The target was a protein containing an RNA polymerase sigma-70 region 2 domain, and its site was a mostly helical surface bordered by loops. A 93-residue minibinder was altered against it, each new design being made from the best design so far. All structures and outcomes were computed rather than measured, so every effect on binding is a prediction.

Target sequence: MPDPALTQRFETLWRMESPVLIARLARLLGGDVGRAEELAQDTWLAALERWPEQGIPDNPGAWLMTTARNRAIDVLRQHQRVAQQHAQRWKMTWVTICCG

Starting binder sequence: MLDFDDLFKLVSKDHDPENAERFVRFILRLVDSFIRLVDSNGASSGDERESLYDLPTVLAKIVITDFFGDDNPELAEEIFSRIRSFLRSIANS

Structure prediction before any mutation:
Amino acid sequence: MPDPALTQRFETLWRMESPVLIARLARLLGGDVGRAEELAQDTWLAALERWPEQGIPDNPGAWLMTTARNRAIDVLRQHQRVAQQHAQRWKMTWVTICCG
Amino acid sequence: MLDFDDLFKLVSKDHDPENAERFVRFILRLVDSFIRLVDSNGASSGDERESLYDLPTVLAKIVITDFFGDDNPELAEEIFSRIRSFLRSIANS
């Protein structure tokens, strides 16, 4: 049984946090807003997968930023490796570790 | 049915192709995340799978509303209807 409060909280957090998250990620990525939007989307997909099972974290904005920052670091490492390989793209699965 | 080319053609008729591409890609990634949720709960009851359906449906609605705003409401509703129907079919399968 879905919790209607969970659904409403998710919608509220999305509307309030996405602009802040994207702006902060864009600064981290040197002004690349398009890339920042993609990383923010990845982070919200991770929340979609984790929060129904584990509940919304006590500080959702911090969870989102930490998760997005970890993915940004992995993306930068991925770019270095992909430039050598020319290989198939694989995206990092963003099962986050920072639940403690 | 929820194929990138089909959705992109629908959206890019009246919208900037770059924005249409980002929108369609996010919708498809949302659907893919739900499929993975259902797969990892494959031993779960139908009631538990239906409860997993509500959150991605809300997220799809938010993304569609943010993309279309008041623009092209007929297309916005068609896209939402396709996504909702597909998500429900997965939840019920």
């Amino acid at each position: 049984m879905p919790d209607p409060a969970l659904t409403q909280r998710f919608e509220t957090l999305w509307r309030m946090e996405s602009p802040v998250l994207i702006a902060r990620l864009a600064r981290l990525l040197g002004g690349d807003v398009g890339r920042a939007e993609e990383l923010a989307q990845d982070t919200w997909l991770a929340a979609l997968e984790r929060w129904p099972e584990q509940g919304i974290p006590d500080n959702p904005g911090a969870w989102l930023m930490t998760t997005a920052r970890n993915r940004a670091i992995d993306v930068l490492r991925q770019h270095q490796r992909v430039a050598q390989q020319h290989a198939q793209r694989w995206k990092m699965t963003w099962v986050t570790i920072c639940c403690g | 049915m929820l194929d990138f080319d089909d959705l992109f053609k629908l959206v890019s008729k009246d919208h900037d192709p770059e924005n249409a591409e980002r929108f369609v890609r996010f919708i498809l990634r949302l659907v893919d995340s739900f499929i993975r949720l259902v797969d990892s709960n494959g031993a779960s009851s139908g009631d538990e799978r239906e409860s997993l359906y509500d959150l991605p449906t809300v997220l799809a609605k938010i993304v569609i509303t943010d993309f279309f705003g008041d623009d092209n409401p007929e297309l916005a509703e068609e896209i939402f209807s396709r996504i909702r129907s597909f998500l429900r079919s997965i939840a019920n399968s």

The first design changed leucine 52 to alanine in the binder's third helix. The starting binder had no reliable placement on the target, so Leu52 had no known partner. The replacement decreased predicted affinity. The variant also lacked a dependable pose, leaving no contacts to explain the loss, and it was set aside.

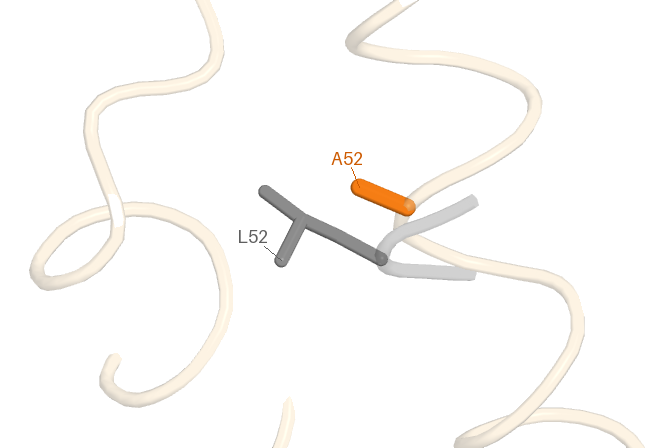
Leucine 52 to alanine, with the old binder laid onto the new pose and no target residue near enough to draw; close-ups show old side chains in gray, new ones in orange and target residues in blue. Only one of the repeated predictions is pictured each time, with dashes for its possible hydrogen bonds; only those that persist from model to model count as bonds in the text.

The next design changed phenylalanine 26 to glutamine in the second helix, where the aromatic ring had no assignable contacts. The variant was predicted to lose affinity and was dropped. Its position on the target remained uncertain, so the cause could not be traced.

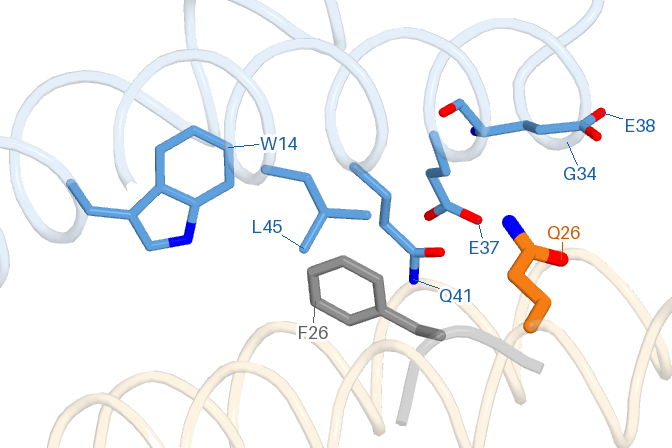
Phenylalanine 26 to glutamine, with target residues including Trp14, Gln41 and Leu45.

Two third-helix residues without established partners were then replaced together, leucine 55 to threonine and valine 63 to isoleucine. Compared with the starting binder, the pair bound worse in the model. No trustworthy pose emerged to implicate either replacement, and neither was kept.

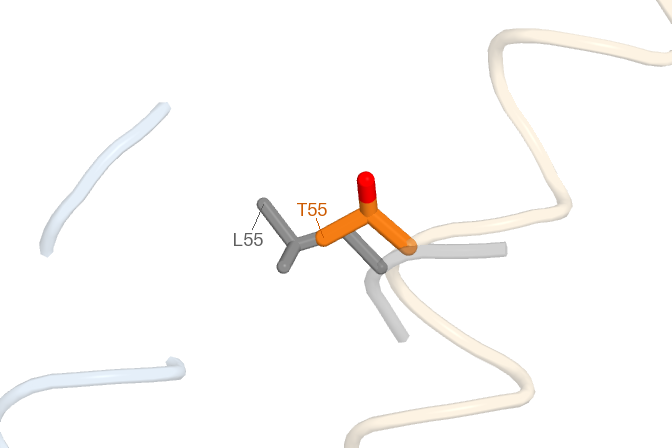
Leucine 55 to threonine, with the old binder laid onto the new pose and no target residue within drawing range.

Another design combined arginine 29 to lysine in the second helix with isoleucine 62 to tryptophan in the third, again at positions with no known contacts. It looked like a weaker binder in the prediction and was discarded. Without a settled pose, the reason was unknown.

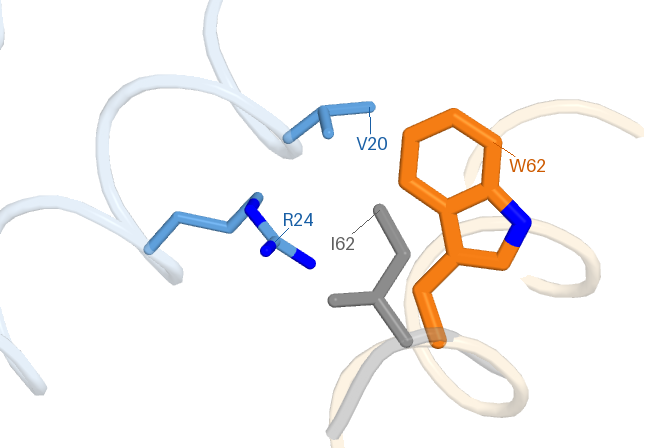
Isoleucine 62 to tryptophan, with the old binder laid onto the new pose, beside the target's Val20 and Arg24.

Next came glutamate 48 to serine and proline 56 to alanine, both in the third helix and neither with an identified partner. The predicted consequence for complex formation was a gain, and this became the best design so far. The binder now had a credible pose, in which Ala56 rested against the target's Leu48 while Ser48 made no consistent contact. Proline lacks the backbone hydrogen that a regular helix needs, so its removal may have steadied the helix. Losing a negative charge near an acidic part of the target may also have helped, and the two effects could not be separated.

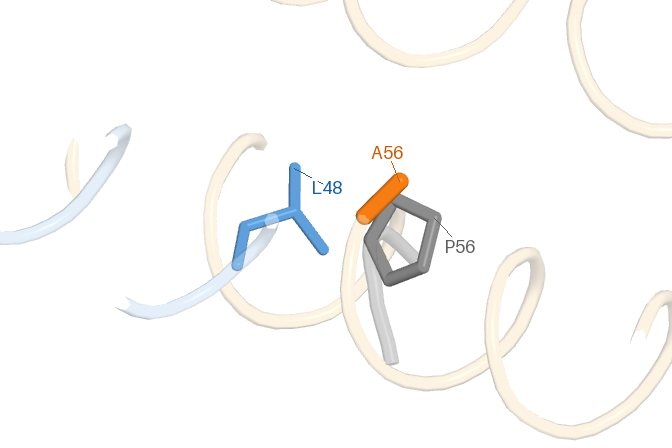
Proline 56 to alanine, beside the target's Leu48.

The following design changed alanine 56 to methionine, enlarging the side chain that met the target's Leu48. The replacement left predicted affinity about the same, and alanine stayed. Met56 still touched Leu48, but the binder shifted. Its Phe26 reached the target's Trp14, while its Arg22 lost a salt bridge to Glu38 and its Asp47 lost packing and a hydrogen bond with Met1. These gains and losses may have roughly cancelled.

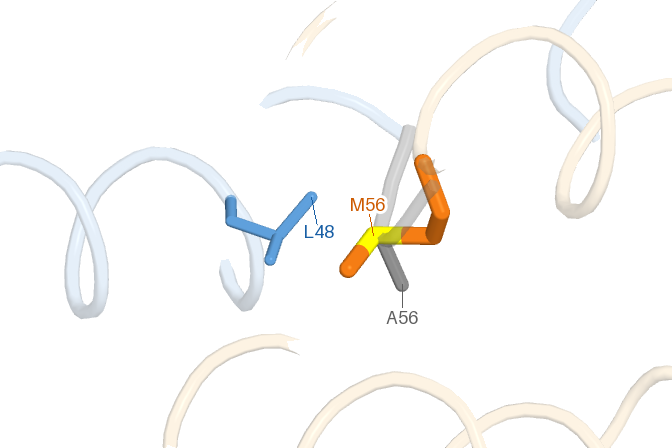
Alanine 56 to methionine, beside the target's Leu48.

Leucine 52 to alanine was then revisited, with the leucine now lying against the target's Pro52. The variant was predicted to gain affinity and was carried forward. Ala52 kept that contact, the binder's Ser51 joined it on Pro52, and its Asp54 formed a hydrogen bond to the backbone of the target's Asp3. Binder Leu37 lost the target's Leu48, and binder Asp47 lost Met1. A smaller side chain probably let the helix settle closer, an advantage that the earlier, poorly placed binder may have been unable to use.

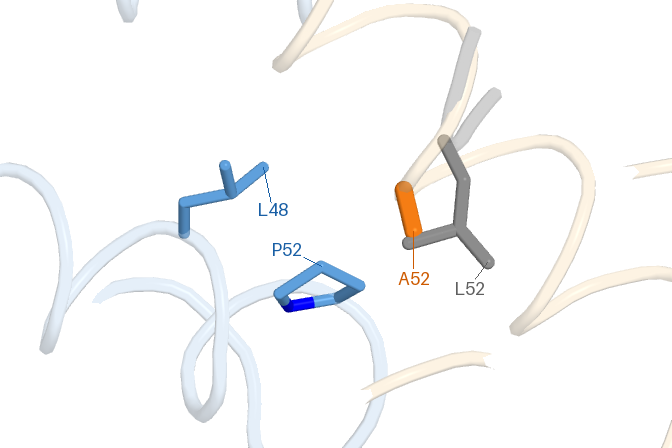
Leucine 52 to alanine, with the target's Leu48 and Pro52.

The next design paired serine 48 to tyrosine with aspartate 54 to lysine. Ser48 had only grazed the target's Pro52 and Glu53, while Asp54 had lain against Pro2 and bonded to the Asp3 backbone. Compared with the best design so far, the pair was predicted to bind worse and was not kept. Tyr48 packed against Pro52 and Glu53, but Lys54 lost the hydrogen bond and merely brushed Pro2 and Thr7. The binder's Leu55 also left the target's Leu6. A poorer fit around position 54 was a plausible cause, although tyrosine could have contributed.

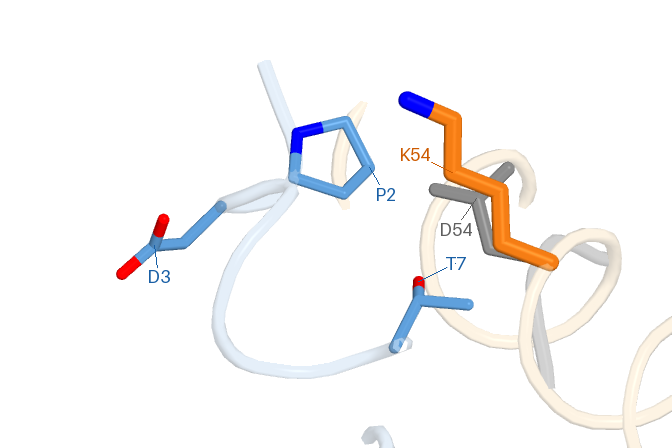
Aspartate 54 to lysine, with the target's Pro2, Asp3 and Thr7.

Phenylalanine 26 to glutamine was tried again, at a stage when the ring rested on the target's Gln41 and Leu45. The variant looked like a far weaker binder in the model and was rejected. It no longer had a reliable pose, which suggested that this version of the interface depended on the ring's packing.

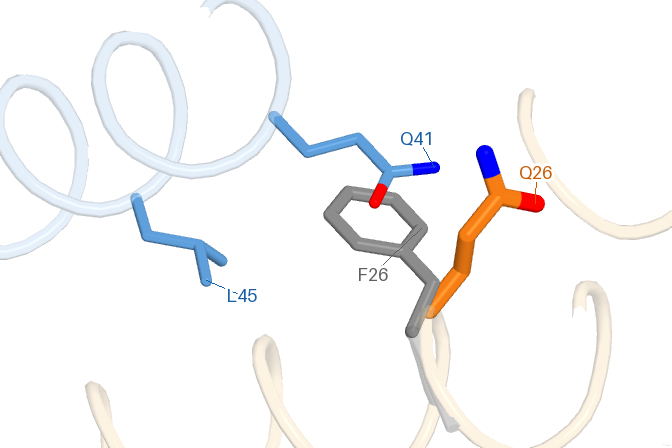
Phenylalanine 26 to glutamine, with the variant laid onto the earlier design's pose, near the target's Gln41 and Leu45.

Two second-helix residues were then changed, leucine 30 to methionine and leucine 37 to arginine. Leu30 had touched the target's Leu45, and Leu37 its Glu49. The computed effect on complex formation was a large loss, so both leucines stayed. The variant could not be placed with confidence. Arginine might seem a natural partner for glutamate, but either replacement could have disturbed the nonpolar packing along this helix.

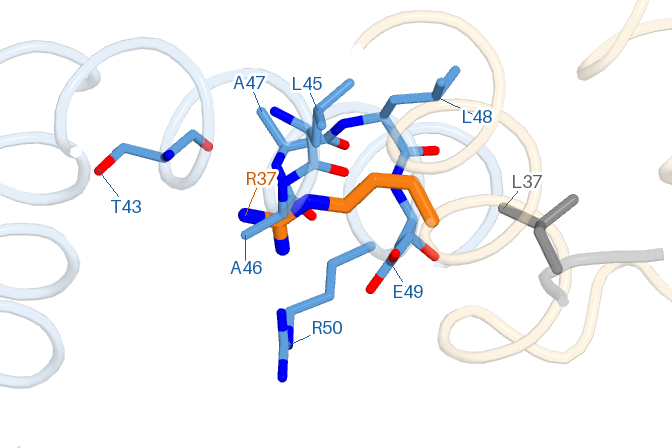
Leucine 37 to arginine, with the variant laid onto the earlier design's pose, near target residues including Leu45, Leu48 and Glu49.

The next replacement was aspartate 54 to threonine, at the residue that touched the target's Pro2 and bonded to the Asp3 backbone. It increased predicted affinity and was retained. Thr54 gave up the hydrogen bond but packed against Pro2, Leu6, Thr7 and Phe10. A compact, uncharged side chain with a methyl group probably suited this largely nonpolar patch better than a carboxylate did. The pose also shifted: binder Ser48 bonded to the backbone of the target's Pro52, binder Val58 took over from Leu59 on Phe10, and binder Leu55 moved from the target's Leu6 and Pro52 to its Leu48.

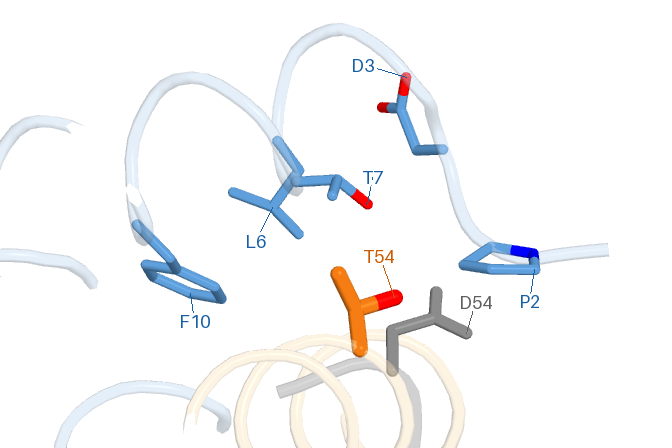
Aspartate 54 to threonine, with the target's Pro2, Asp3, Leu6, Thr7 and Phe10.

One helical turn away, serine 51 to methionine altered a residue that had touched only the target's Pro52. The variant was expected to gain affinity and became the best design so far. Met51 reached the target's Leu6, Phe10, Trp51, Pro52 and Ile56, and the binder's Leu55 added a contact with Ala47. The long, flexible, nonpolar side chain appeared to fill a hydrophobic pocket that serine was too short and polar to occupy.

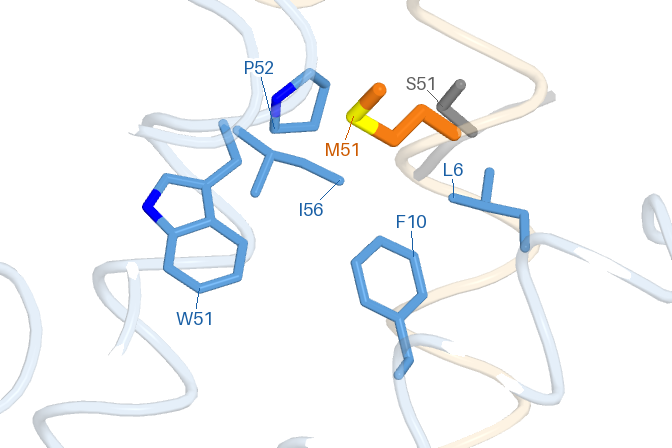
Serine 51 to methionine, among the target's Leu6, Phe10, Trp51, Pro52 and Ile56.

Arginine 29 to lysine was next combined with isoleucine 62 to glycine. Arg29 had formed a salt bridge with the target's Asp42 and packed against Leu45, while Ile62 had rested on Trp14. The pair bound better in the prediction, and both were kept. Lys29 preserved both of arginine's interactions, whereas Gly62 scarcely reached Trp14. Binder Thr54 also lost the target's Pro2, and binder Val58 lost Thr7. The contacts did not explain the gain, and neither replacement could be credited alone.

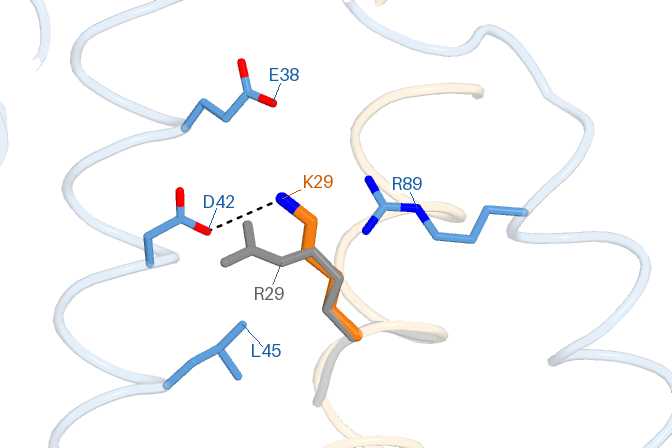
Arginine 29 to lysine, with the old binder laid onto the new pose, near target residues including Asp42 and Leu45.

Another design changed serine 48 to tyrosine and threonine 54 to tyrosine. Ser48 had touched the target's Pro52 and bonded to its backbone, and Thr54 had packed against Leu6, Thr7 and Phe10. The variant looked like a poorer binder in the model and was set aside. Tyr48 lay against Pro52 and Glu53 without the hydrogen bond, and Tyr54 reached only Pro2. Binder Tyr53 lost the target's Pro2, and binder Leu55 lost Ala47. Like lysine, tyrosine may have been too long for the space at position 54, but both had been tested only alongside Tyr48.

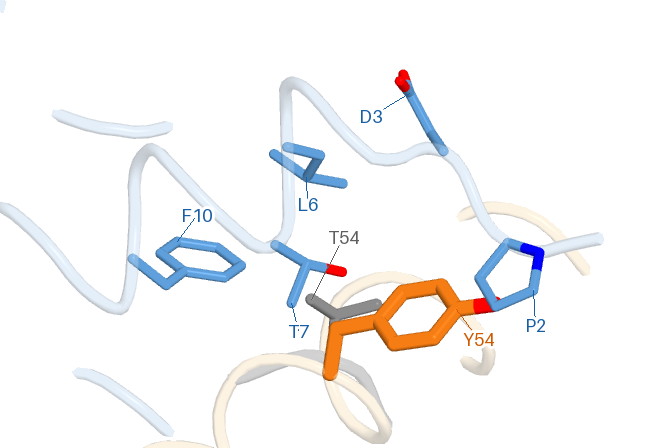
Threonine 54 to tyrosine, with the target's Pro2, Asp3, Leu6, Thr7 and Phe10.

Alanine 52 to tryptophan then altered a small residue in contact with the target's Pro52. The predicted result for complex formation was a large loss, and alanine was retained. No dependable pose remained. Together with the preference for alanine over leucine in the docked binder, this suggested that there was little room here for a bulky ring.

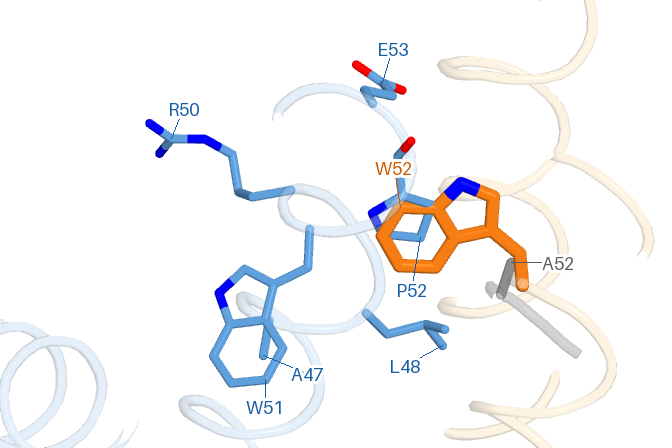
Alanine 52 to tryptophan, with the variant laid onto the earlier design's pose, near target residues including Leu48, Trp51 and Pro52.

The next design changed leucine 2 to isoleucine, in a binder loop where the leucine had no lasting contact with the target. The replacement did not appreciably alter predicted affinity and was not adopted. Ile2 only skimmed the target's Cys98, as might be expected of a conservative exchange away from the main interface.

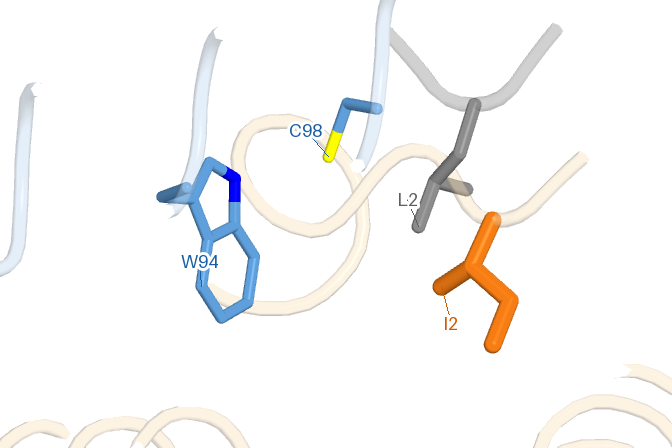
Leucine 2 to isoleucine, with the target's Trp94 and Cys98.

Phenylalanine 26 to glutamine was tested once more, with the ring still against the target's Gln41 and Leu45. The variant was predicted to gain affinity and was carried forward. Gln26 packed against Gln41 and made a hydrogen bond to it through its own backbone. Binder Phe34 gained contact with the target's Leu48, and binder Leu37 with Glu49. Meanwhile binder Ser33 and Ser48 lost their hydrogen bonds to Glu49 and Pro52, and binder Tyr53 lost contact with Pro2. This replacement had twice lowered predicted affinity. Perhaps Met51 and Thr54 now anchored the binder well enough for the second helix to adjust without the ring.

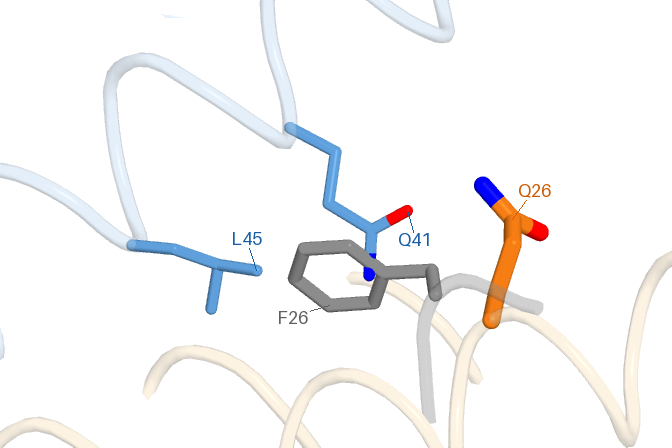
Phenylalanine 26 to glutamine, with the target's Gln41 and Leu45.

Serine 33 to alanine removed the hydroxyl from a second-helix residue resting on the target's Leu45. Compared with the best design so far, the variant bound about equally well in the model, and serine stayed. Ala33 kept the Leu45 contact. The hydroxyl had already lost its bond to Glu49 and probably contributed little.

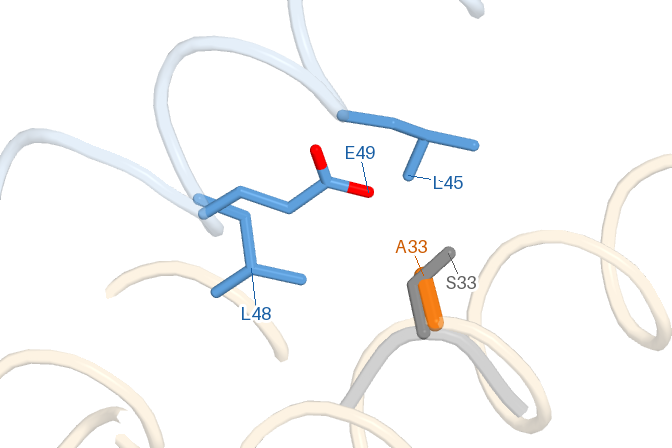
Serine 33 to alanine, with the target's Leu45, Leu48 and Glu49.

The best design overall therefore carried Gln26, Lys29, Ser48, Met51, Ala52, Thr54, Ala56 and Gly62. It was predicted to bind far better than the starting binder, with a confidently modelled interface.

Final binder sequence: MLDFDDLFKLVSKDHDPENAERFVRQILKLVDSFIRLVDSNGASSGDSREMAYTLATVLAKGVITDFFGDDNPELAEEIFSRIRSFLRSIANS

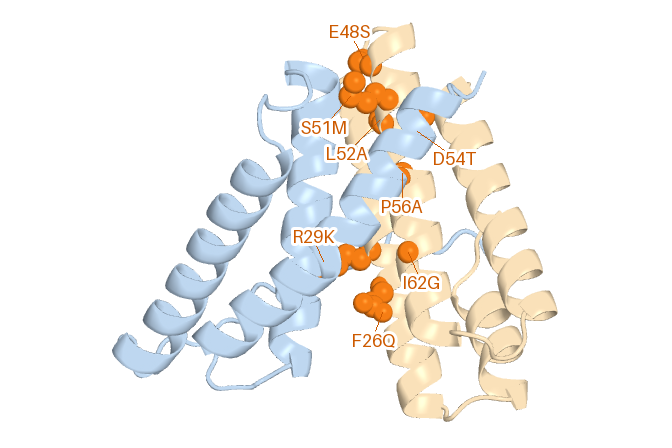
The whole final complex, with the target in pale blue, the binder in pale orange and side chains that differ from the start as orange spheres.

For this target, the predictions favored a largely nonpolar face built from two binder helices. On the third helix, they favored a long hydrophobic side chain at position 51 for the pocket around the target's Phe10 and Trp51, a small one at 52 against Pro52, and a compact, uncharged one at 54 against Leu6, Thr7 and Phe10. Position 56 accepted alanine or methionine against the target's Leu48. Binder Leu55, Val58 and Leu59 extended the packing over the target's Phe10, Leu48, Trp14 and Trp44, although none was tested alone.

On the second helix, binder Leu30, Phe34 and Leu37 covered the target's Leu45, Leu48 and Glu49, and either serine or alanine served at 33. Salt bridges joined binder Lys29 to the target's Asp42 and binder Lys61 to its Glu11. Glutamine at 26 was favored only after the rest of the interface had developed. The predictions argued against bulk at 52 and, less certainly because the replacements came in pairs, against proline at 56, glutamate or tyrosine at 48, long side chains at 54, and exchanging the leucines at 30 and 37 for methionine and arginine.